The binder covers a mostly helical surface of the sulfur carrier protein TusA from Gilliamella. Nonpolar side chains lie there among several arginines, an aspartate, a serine and a histidine.

Target sequence: MKADKELNTTGLRCPEPIMMVRKTMRELAVGQVLLVIADDLATTRDIPSFCRHMDHELLSSQIECPPFYYWIKKMH

Starting binder, a nanobody (VHH): QVQLVESGGGLVQPGGRLRLSCAASGFTGIPLMMQWYRQSPGTERELVAAIFIEVGSTDYGDSVKGRFTISRDNAKTTVYLEMNSLKPEDTATYYCSAMHRGDDYWGRGTQVTVSS

Here is the predicted structure of the unmutated complex.
Amino acid sequence: MKADKELNTTGLRCPEPIMMVRKTMRELAVGQVLLVIADDLATTRDIPSFCRHMDHELLSSQIECPPFYYWIKKMH
Amino acid sequence: QVQLVESGGGLVQPGGRLRLSCAASGFTGIPLMMQWYRQSPGTERELVAAIFIEVGSTDYGDSVKGRFTISRDNAKTTVYLEMNSLKPEDTATYYCSAMHRGDDYWGRGTQVTVSS
Repeated sequence: MKADKELNTTGLRCPEPIMMVRKTMRELAVGQVLLVIADDLATTRDIPSFCRHMDHELLSSQIECPPFYYWIKKMH
Repeated sequence: QVQLVESGGGLVQPGGRLRLSCAASGFTGIPLMMQWYRQSPGTERELVAAIFIEVGSTDYGDSVKGRFTISRDNAKTTVYLEMNSLKPEDTATYYCSAMHRGDDYWGRGTQVTVSS
């Protein structure tokens, strides 16, 4: 899946991946897509919830085995 | 059972201040993040402030930066919103929200009205 920016959070643990995702999403323009790469299992719950609360769209995720991949579209 | 209860809303003059509180109860563990949202009639819900409860890192909507401060108590069960230099455009229902273990929780809201 295509992305405009990539953020690698492997090696980091809660809450660091989500904090980095939030900071990076603020830098994007509306309609841009962020690819998040993570290996913290907590991200499988936290990223979908973050997207709902921040009104971003989780386009896709690949979480069958680490590393995990999340494509997040900025909607505002 | 999980509850978020907002308090501290009211009527205030422009330039005034208010402090909102959100008491969280019934959670197993500490929420990852808690937020304040607001909504005026005819508008979409707007993020006001957010705090990562364990580490205390904060963020703010652009319209309130420098005027509002989000914080939490030492027990990490209550989140506050200090609102200074209030303007008529801050008039809204303010909602507390929490992210915990992949679930989303919302309070019933508290009304803030800024008017002469």

Residues are numbered sequentially along each chain, without an antibody numbering scheme. Every structure and outcome here comes from computation, and none from measurement. Each trial makes several swaps in the reference, the best design so far.

## Trial 1

Problem: The starting nanobody has no reliable placement on the target, so its contacts are unknown. Do F52Y and D59P in CDR2, with G102P and D104N in CDR3, hurt or help predicted binding?

Solution: They hurt. The variant cannot be placed reliably either, so no contact explains the decline.

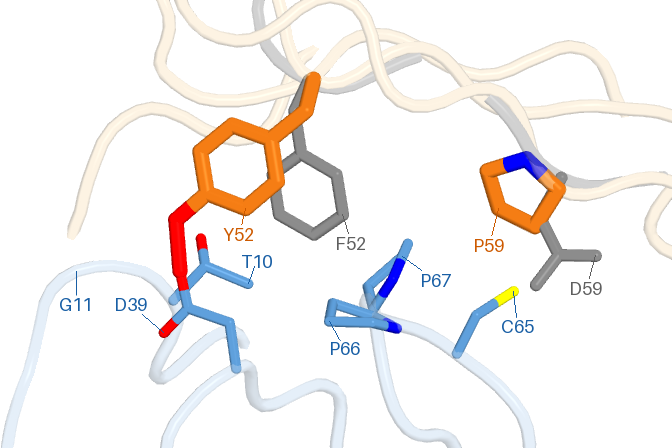
F52Y and D59P near target Thr10, Asp39 and Pro66, with the old binder laid onto the new pose (old side chains gray, new ones orange, target residues blue). These views use one predicted model apiece and draw its polar contacts as dashes; only those that persist from model to model count as bonds in the text.

## Trial 2

Problem: I30P and M33F change CDR1, while M99W and R101G change CDR3, all at positions without known contacts. Is this variant predicted to be a poorer binder than the reference?

Solution: Yes, a poorer binder. Even with two new aromatic rings, its position stays uncertain.

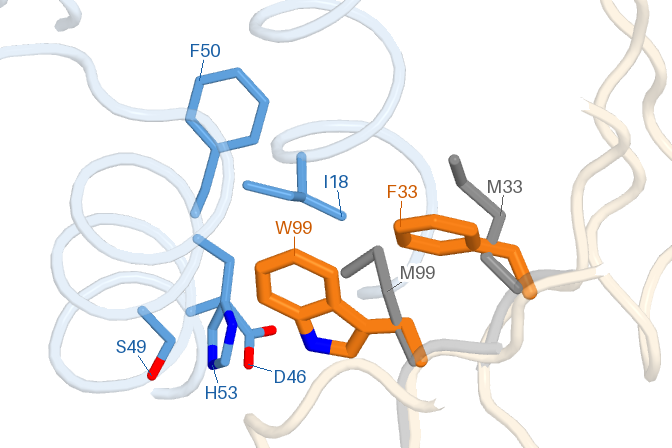
M99W and M33F near target Ile18, Phe50 and His53, with the old binder laid onto the new pose.

## Trial 3

Problem: F52L and M99L put leucine at two nonpolar positions whose partners are unknown. Do they improve predicted binding?

Solution: No, it gets worse. Both swaps preserve hydrophobicity, and no dependable structure shows what is lost.

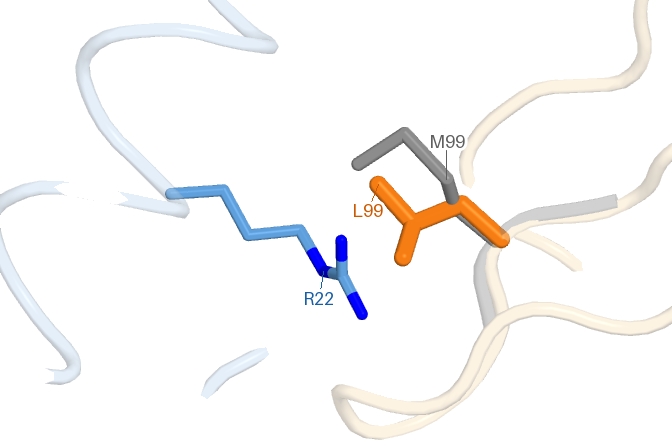
M99L near target Arg22, with the old binder laid onto the new pose.

## Trial 4

Problem: F52Q and D59E alter CDR2, and S97L and D104P alter CDR3, again without known contacts. What is the predicted effect on binding?

Solution: They impair it. The binder's placement remains unresolved, as does the cause.

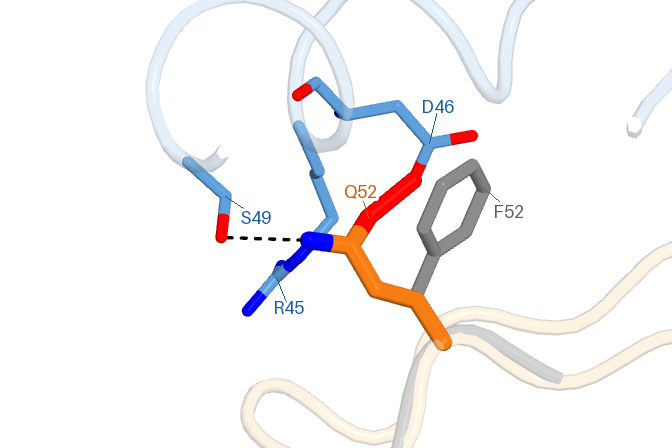
F52Q near target Arg45, Asp46 and Ser49, with the old binder laid onto the new pose.

## Trial 5

Problem: L32R adds a positive charge to CDR1, and R101I removes one from CDR3. Neither old residue has an established partner. Does this hurt or help modelled binding?

Solution: It hurts. No trustworthy pose emerges to explain why, and the starting design remains the reference.

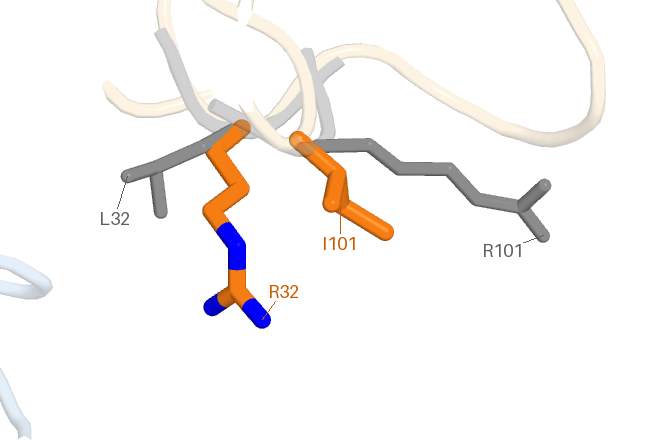
L32R and R101I, with the old binder laid onto the new pose and no target residue near enough to draw.

## Trial 6

Problem: Q35E, S57E, R101G and G102D add three acids and remove an arginine, at positions with no known contacts. Is the variant predicted to bind more poorly than the reference?

Solution: No, it is a better predicted binder, and all four swaps carry forward. A defined pose appears. Binder Glu35 forms a salt bridge with target Arg22, and both hydrogen-bonds to and rests against target His53. Binder Glu57 lies against target Met19, while Gly101 and Asp102 of the binder make backbone hydrogen bonds to target Ser49 and Arg52, respectively. A more negative binder plausibly suits this arginine-rich surface, though no single swap can take the credit.

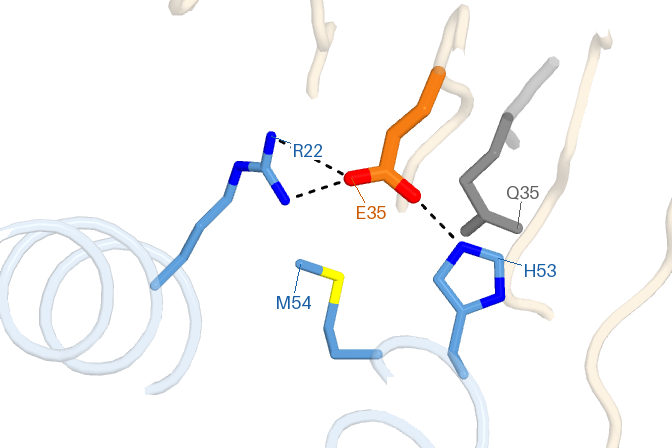
Q35E with target Arg22, His53 and Met54.

## Trial 7

Problem: The swaps are M33D, F52L, D59E and G101H. Binder Met33 touches target Arg22, and binder Phe52 covers target Ile18, Met19 and Arg22. Binder Asp59 forms a salt bridge with target Arg26, and binder Gly101 a backbone hydrogen bond with target Ser49. Does predicted binding improve?

Solution: No, it is far worse, and the pose becomes unreliable. Trading methionine for an acid and phenylalanine for a smaller residue may thin the nonpolar packing, although the other swaps could also contribute.

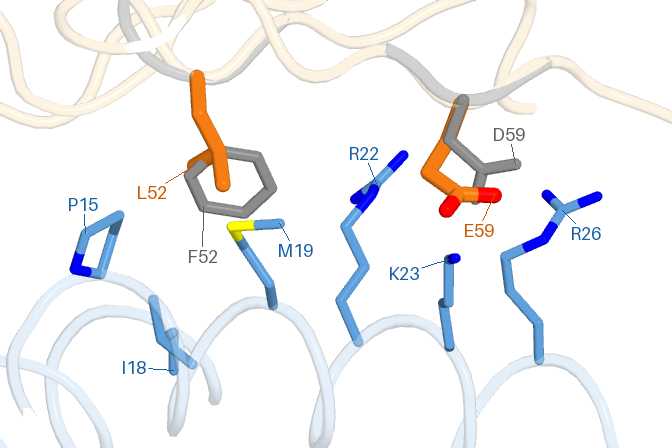
D59E and F52L near target Ile18, Met19, Arg22 and Arg26, with the variant laid onto the earlier pose.

## Trial 8

Problem: I53P replaces a CDR2 residue with no lasting target contact, and D102G restores glycine where the binder makes a backbone hydrogen bond to target Arg52. What happens to predicted binding?

Solution: It improves greatly, and this variant becomes the reference. Binder Gly102 makes backbone hydrogen bonds to both Ser49 and Arg52 of the target. Elsewhere, binder Asp59 gains contact with target Arg22, while binder Asp62 loses a salt bridge to target Arg26. Glycine's flexibility may let CDR3 settle against the helix. Binder Pro53 has no steady contact but might stiffen CDR2, so either swap could matter.

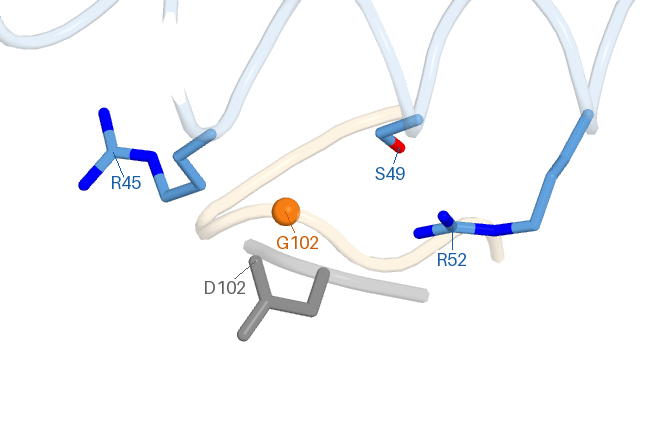
D102G with target Arg45, Ser49 and Arg52.

## Trial 9

Problem: L32H replaces a leucine nestled against target Pro15, Ile18 and Asp46, and E54I replaces a glutamate with no stable partner. Do they hurt or help predicted binding?

Solution: They hurt badly, leaving no dependable pose. A polar ring probably fits the proline and isoleucine patch less well than leucine does, though E54I may share the blame.

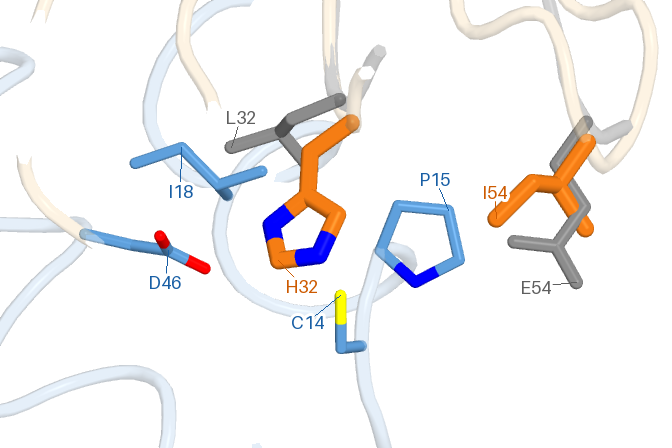
L32H and E54I with target Cys14, Pro15, Ile18 and Asp46.

## Trial 10

Problem: M33D changes a residue that now only grazes target Arg22 and His53. D104E lengthens an aspartate that touches and hydrogen-bonds to that histidine. Is this a poorer predicted binder than the reference?

Solution: Yes, far poorer, and its placement is uncertain. The longer acid may misalign the hydrogen bond, or binder Asp33 may bring a charge into a partly buried space. Extra negative charge alone is evidently not enough.

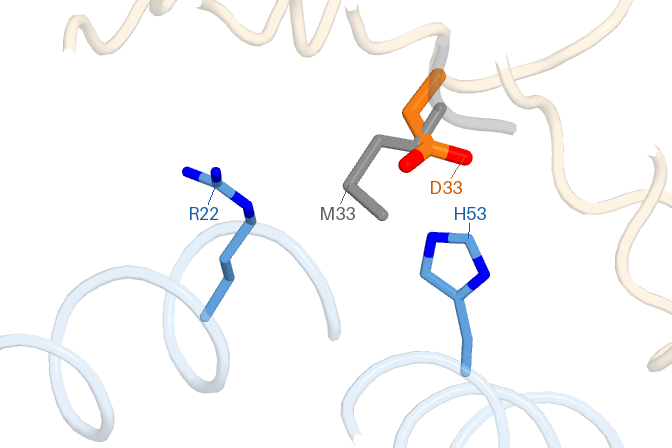
M33D near target Arg22 and His53, with the variant laid onto the earlier pose.

## Trial 11

Problem: E35Y and D104T replace two acids that hydrogen-bond to target His53, the first also pairing with target Arg22. Is the binder expected to bind better?

Solution: No, far worse, with no reliable pose. Neither replacement can form a salt bridge, and the bulky tyrosine may crowd the polar contacts around the histidine.

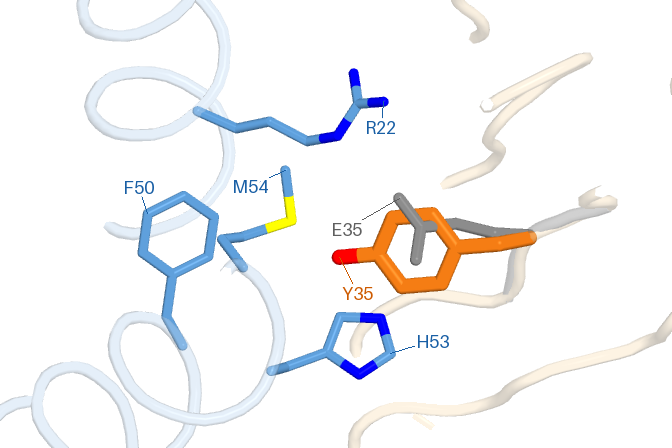
E35Y near target Arg22, Phe50 and His53, with the variant laid onto the earlier pose.

## Trial 12

Problem: F52T removes the ring lying across target Ile18, Met19 and Arg22, while S97D replaces a serine that brushes target His53. What is the effect on computed binding?

Solution: They impair it severely, and the binder cannot be placed with confidence. Threonine is probably too small to span that patch, and aspartate may be too large or too charged for binder position 97.

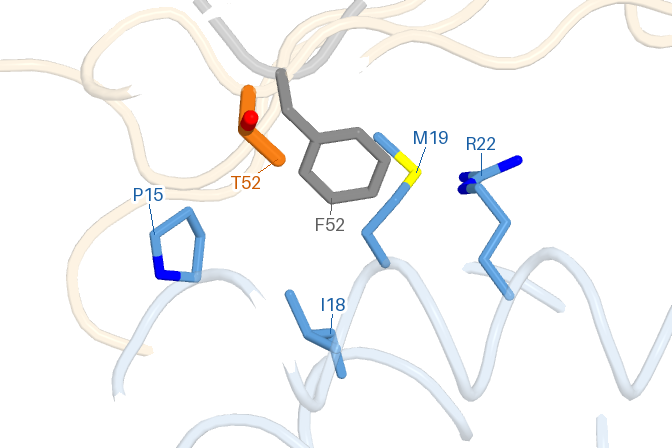
F52T with target Pro15, Ile18, Met19 and Arg22.

## Trial 13

Problem: L32H, F52W, E54H and G101H come together. Binder Leu32 and Phe52 share the patch around target Ile18, binder Glu54 has no steady partner, and binder Gly101 just reaches target Arg45. Do the swaps hurt or help predicted binding?

Solution: They hurt greatly, and no clear pose remains. Two tryptophans may be more than the interface can accommodate, and histidine again displaces a well-packed leucine.

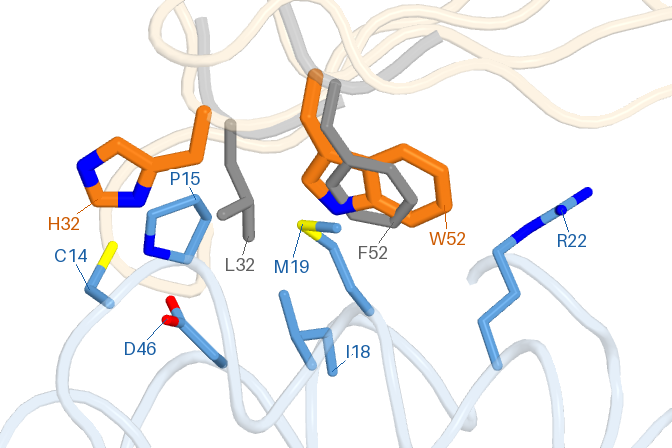
F52W and L32H with target Pro15, Ile18, Met19, Arg22 and Asp46.

## Trial 14

Problem: The swaps are L32V, F52M, E57Y and S97H. Binder Leu32 and Phe52 both meet target Ile18, binder Glu57 leans on target Met19, and binder Ser97 skims target His53. Is the variant a poorer predicted binder than the reference?

Solution: Yes, much poorer, with its position unresolved. Valine and methionine are still nonpolar, which hints that shape matters too, but the two added rings could equally be responsible.

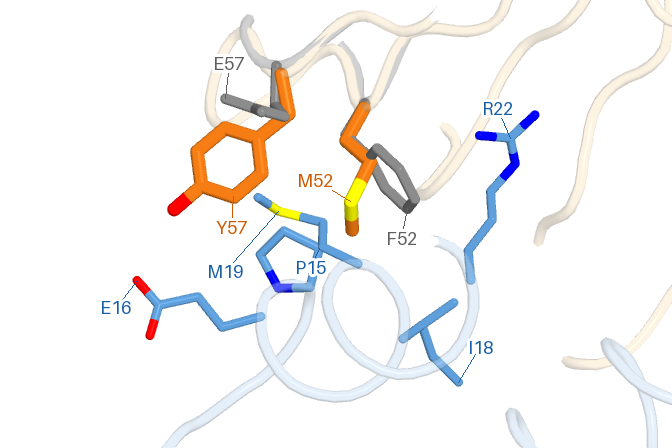
E57Y and F52M near target Ile18, Met19 and Arg22, with the variant laid onto the earlier pose.

## Trial 15

Problem: S97T and D103P change CDR3 residues that only lightly touch target His53 and Ser49, respectively. Does modelled binding go up?

Solution: No, it goes down. Binder Thr97 still grazes the histidine, and binder Pro103 has no steady contact. Binder Gly101 gains a backbone hydrogen bond to target Ser49, but its neighbour Gly102 loses both of its own, and binder Trp106 no longer rests on target His53. Proline may reshape the loop, or threonine's extra methyl group may shift it.

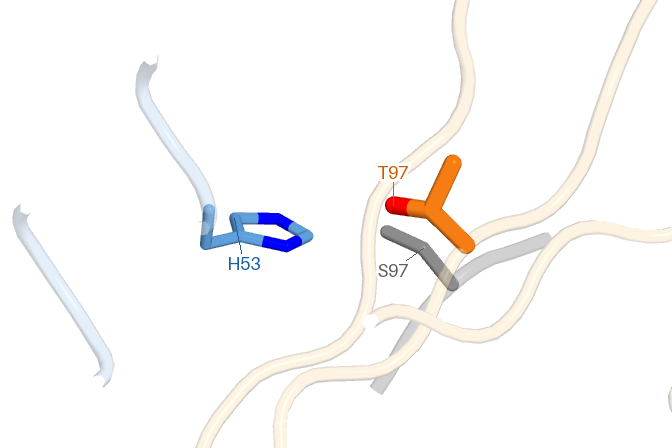
S97T with target His53.

## Trial 16

Problem: L32E and V55R put charges where the binder meets target Pro15 and its neighbours. G102F replaces the glycine bonded to target Ser49 and Arg52, and D104N neutralizes a partner of target His53. What happens to predicted binding?

Solution: It is severely impaired, and the pose is no longer dependable. Burying charges against nonpolar surface is likely costly, and phenylalanine may not allow the backbone shape that glycine adopts.

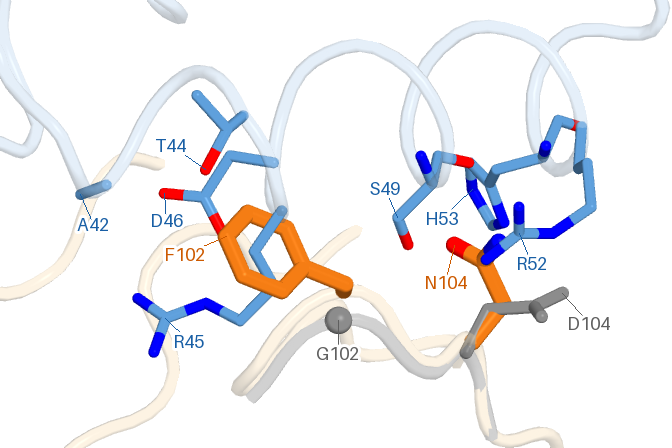
G102F and D104N near target Ser49, Arg52 and His53, with the variant laid onto the earlier pose.

## Trial 17

Problem: L32Y replaces the leucine on target Pro15, Ile18 and Asp46, and M99Y replaces the methionine on target Ser49, Phe50 and His53. Do they hurt or help expected binding?

Solution: They hurt a great deal, leaving the placement uncertain. Both sites may already be well filled, with little room for a rigid ring and its hydroxyl.

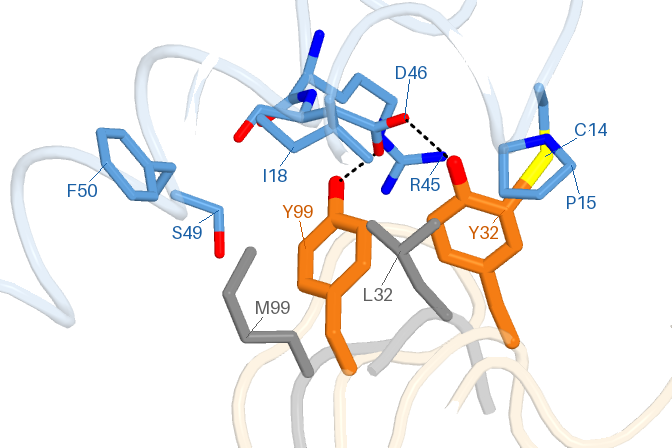
M99Y and L32Y with target Pro15, Ile18, Ser49 and Phe50.

## Trial 18

Problem: V55I enlarges a valine resting on target Pro15 and Met19, and S97H enlarges the serine at the edge of target His53. Is the variant predicted to bind more poorly than the reference?

Solution: Yes, far more poorly. Binder Ile55 keeps the valine's partners. Binder His97 and Tyr37 now press against target His53, with the tyrosine also hydrogen-bonding to it. However, binder Met99 loses its contact with that histidine, binder Asp104 loses its hydrogen bond, and binder Phe52 leaves target Ile18. The added bulk may displace contacts worth more than the new ones.

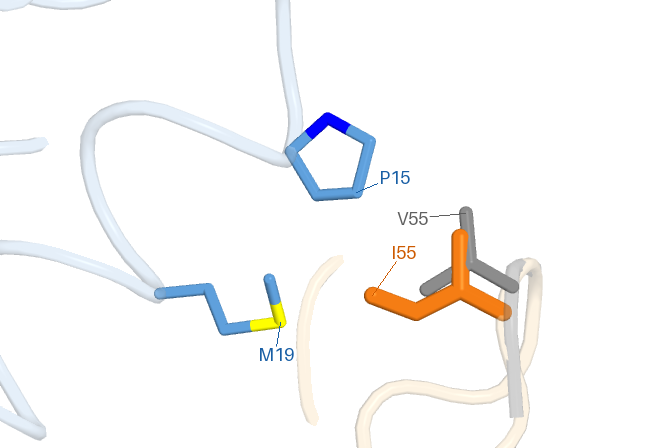
V55I with target Pro15 and Met19.

## Trial 19

Problem: E54L replaces a glutamate with no lasting target contact, and S97A removes the hydroxyl from the serine beside target His53. Do they improve predicted binding?

Solution: Yes, it goes up, and both swaps are kept. Binder Leu54 has no steady partner, and binder Ala97 only grazes the histidine, so these contacts do not explain the gain. A preference for a small residue at 97 would fit the poorer results with leucine, aspartate, histidine and threonine, though each came with other swaps.

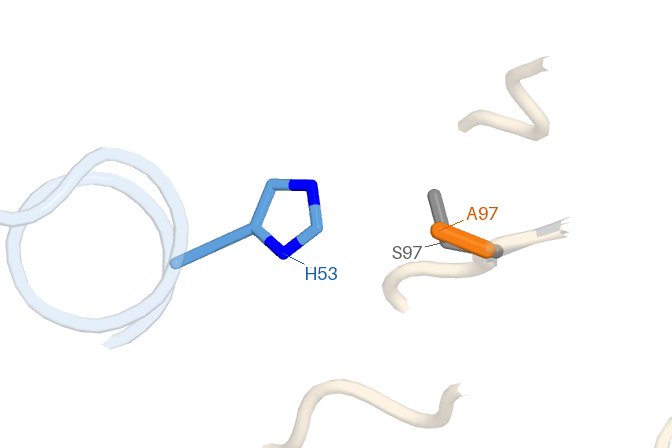
S97A with target His53.

## What this target asks of a binder

The best design overall comes from trial 19 and carries Q35E, I53P, E54L, S57E, S97A and R101G. It is predicted to bind far better than the start, with moderate confidence in its interface.

Final sequence: QVQLVESGGGLVQPGGRLRLSCAASGFTGIPLMMEWYRQSPGTERELVAAIFPLVGETDYGDSVKGRFTISRDNAKTTVYLEMNSLKPEDTATYYCAAMHGGDDYWGRGTQVTVSS

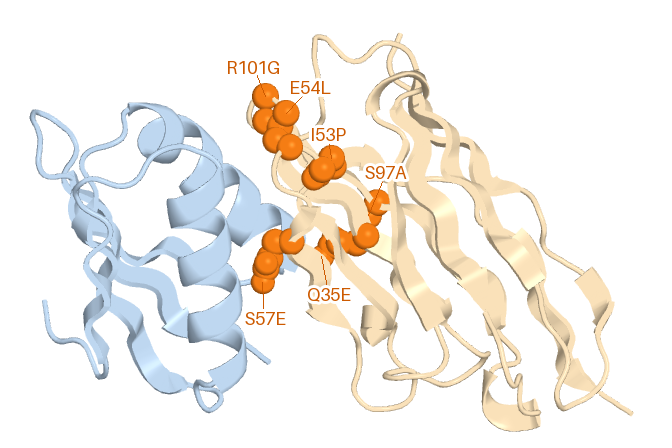
The whole final complex, with the target pale blue, the binder pale orange and side chains that differ from the start as orange spheres.

The predictions favor closely fitting nonpolar side chains over target Pro15, Ile18 and Met19. The binder supplies Leu32, Phe52 and Val55 there, with Glu57 also touching the methionine. They favor acids facing the target's arginines and histidine: in the final model, binder Asp59 forms salt bridges with target Arg22 and Arg26, while binder Glu35 and Asp104 hydrogen-bond to target His53. Binder Met99 and framework Trp106 also lie against that histidine, and glycine at binder position 102 makes backbone hydrogen bonds to target Ser49 and Arg52.

The predictions disfavor variants that resize or add polarity to binder Leu32 or Phe52, put aspartate at 33, enlarge 97, replace the acids at 35 and 104, or bring aromatic bulk or proline into CDR3. Because every trial combines swaps, these preferences are inferences from groups of changes.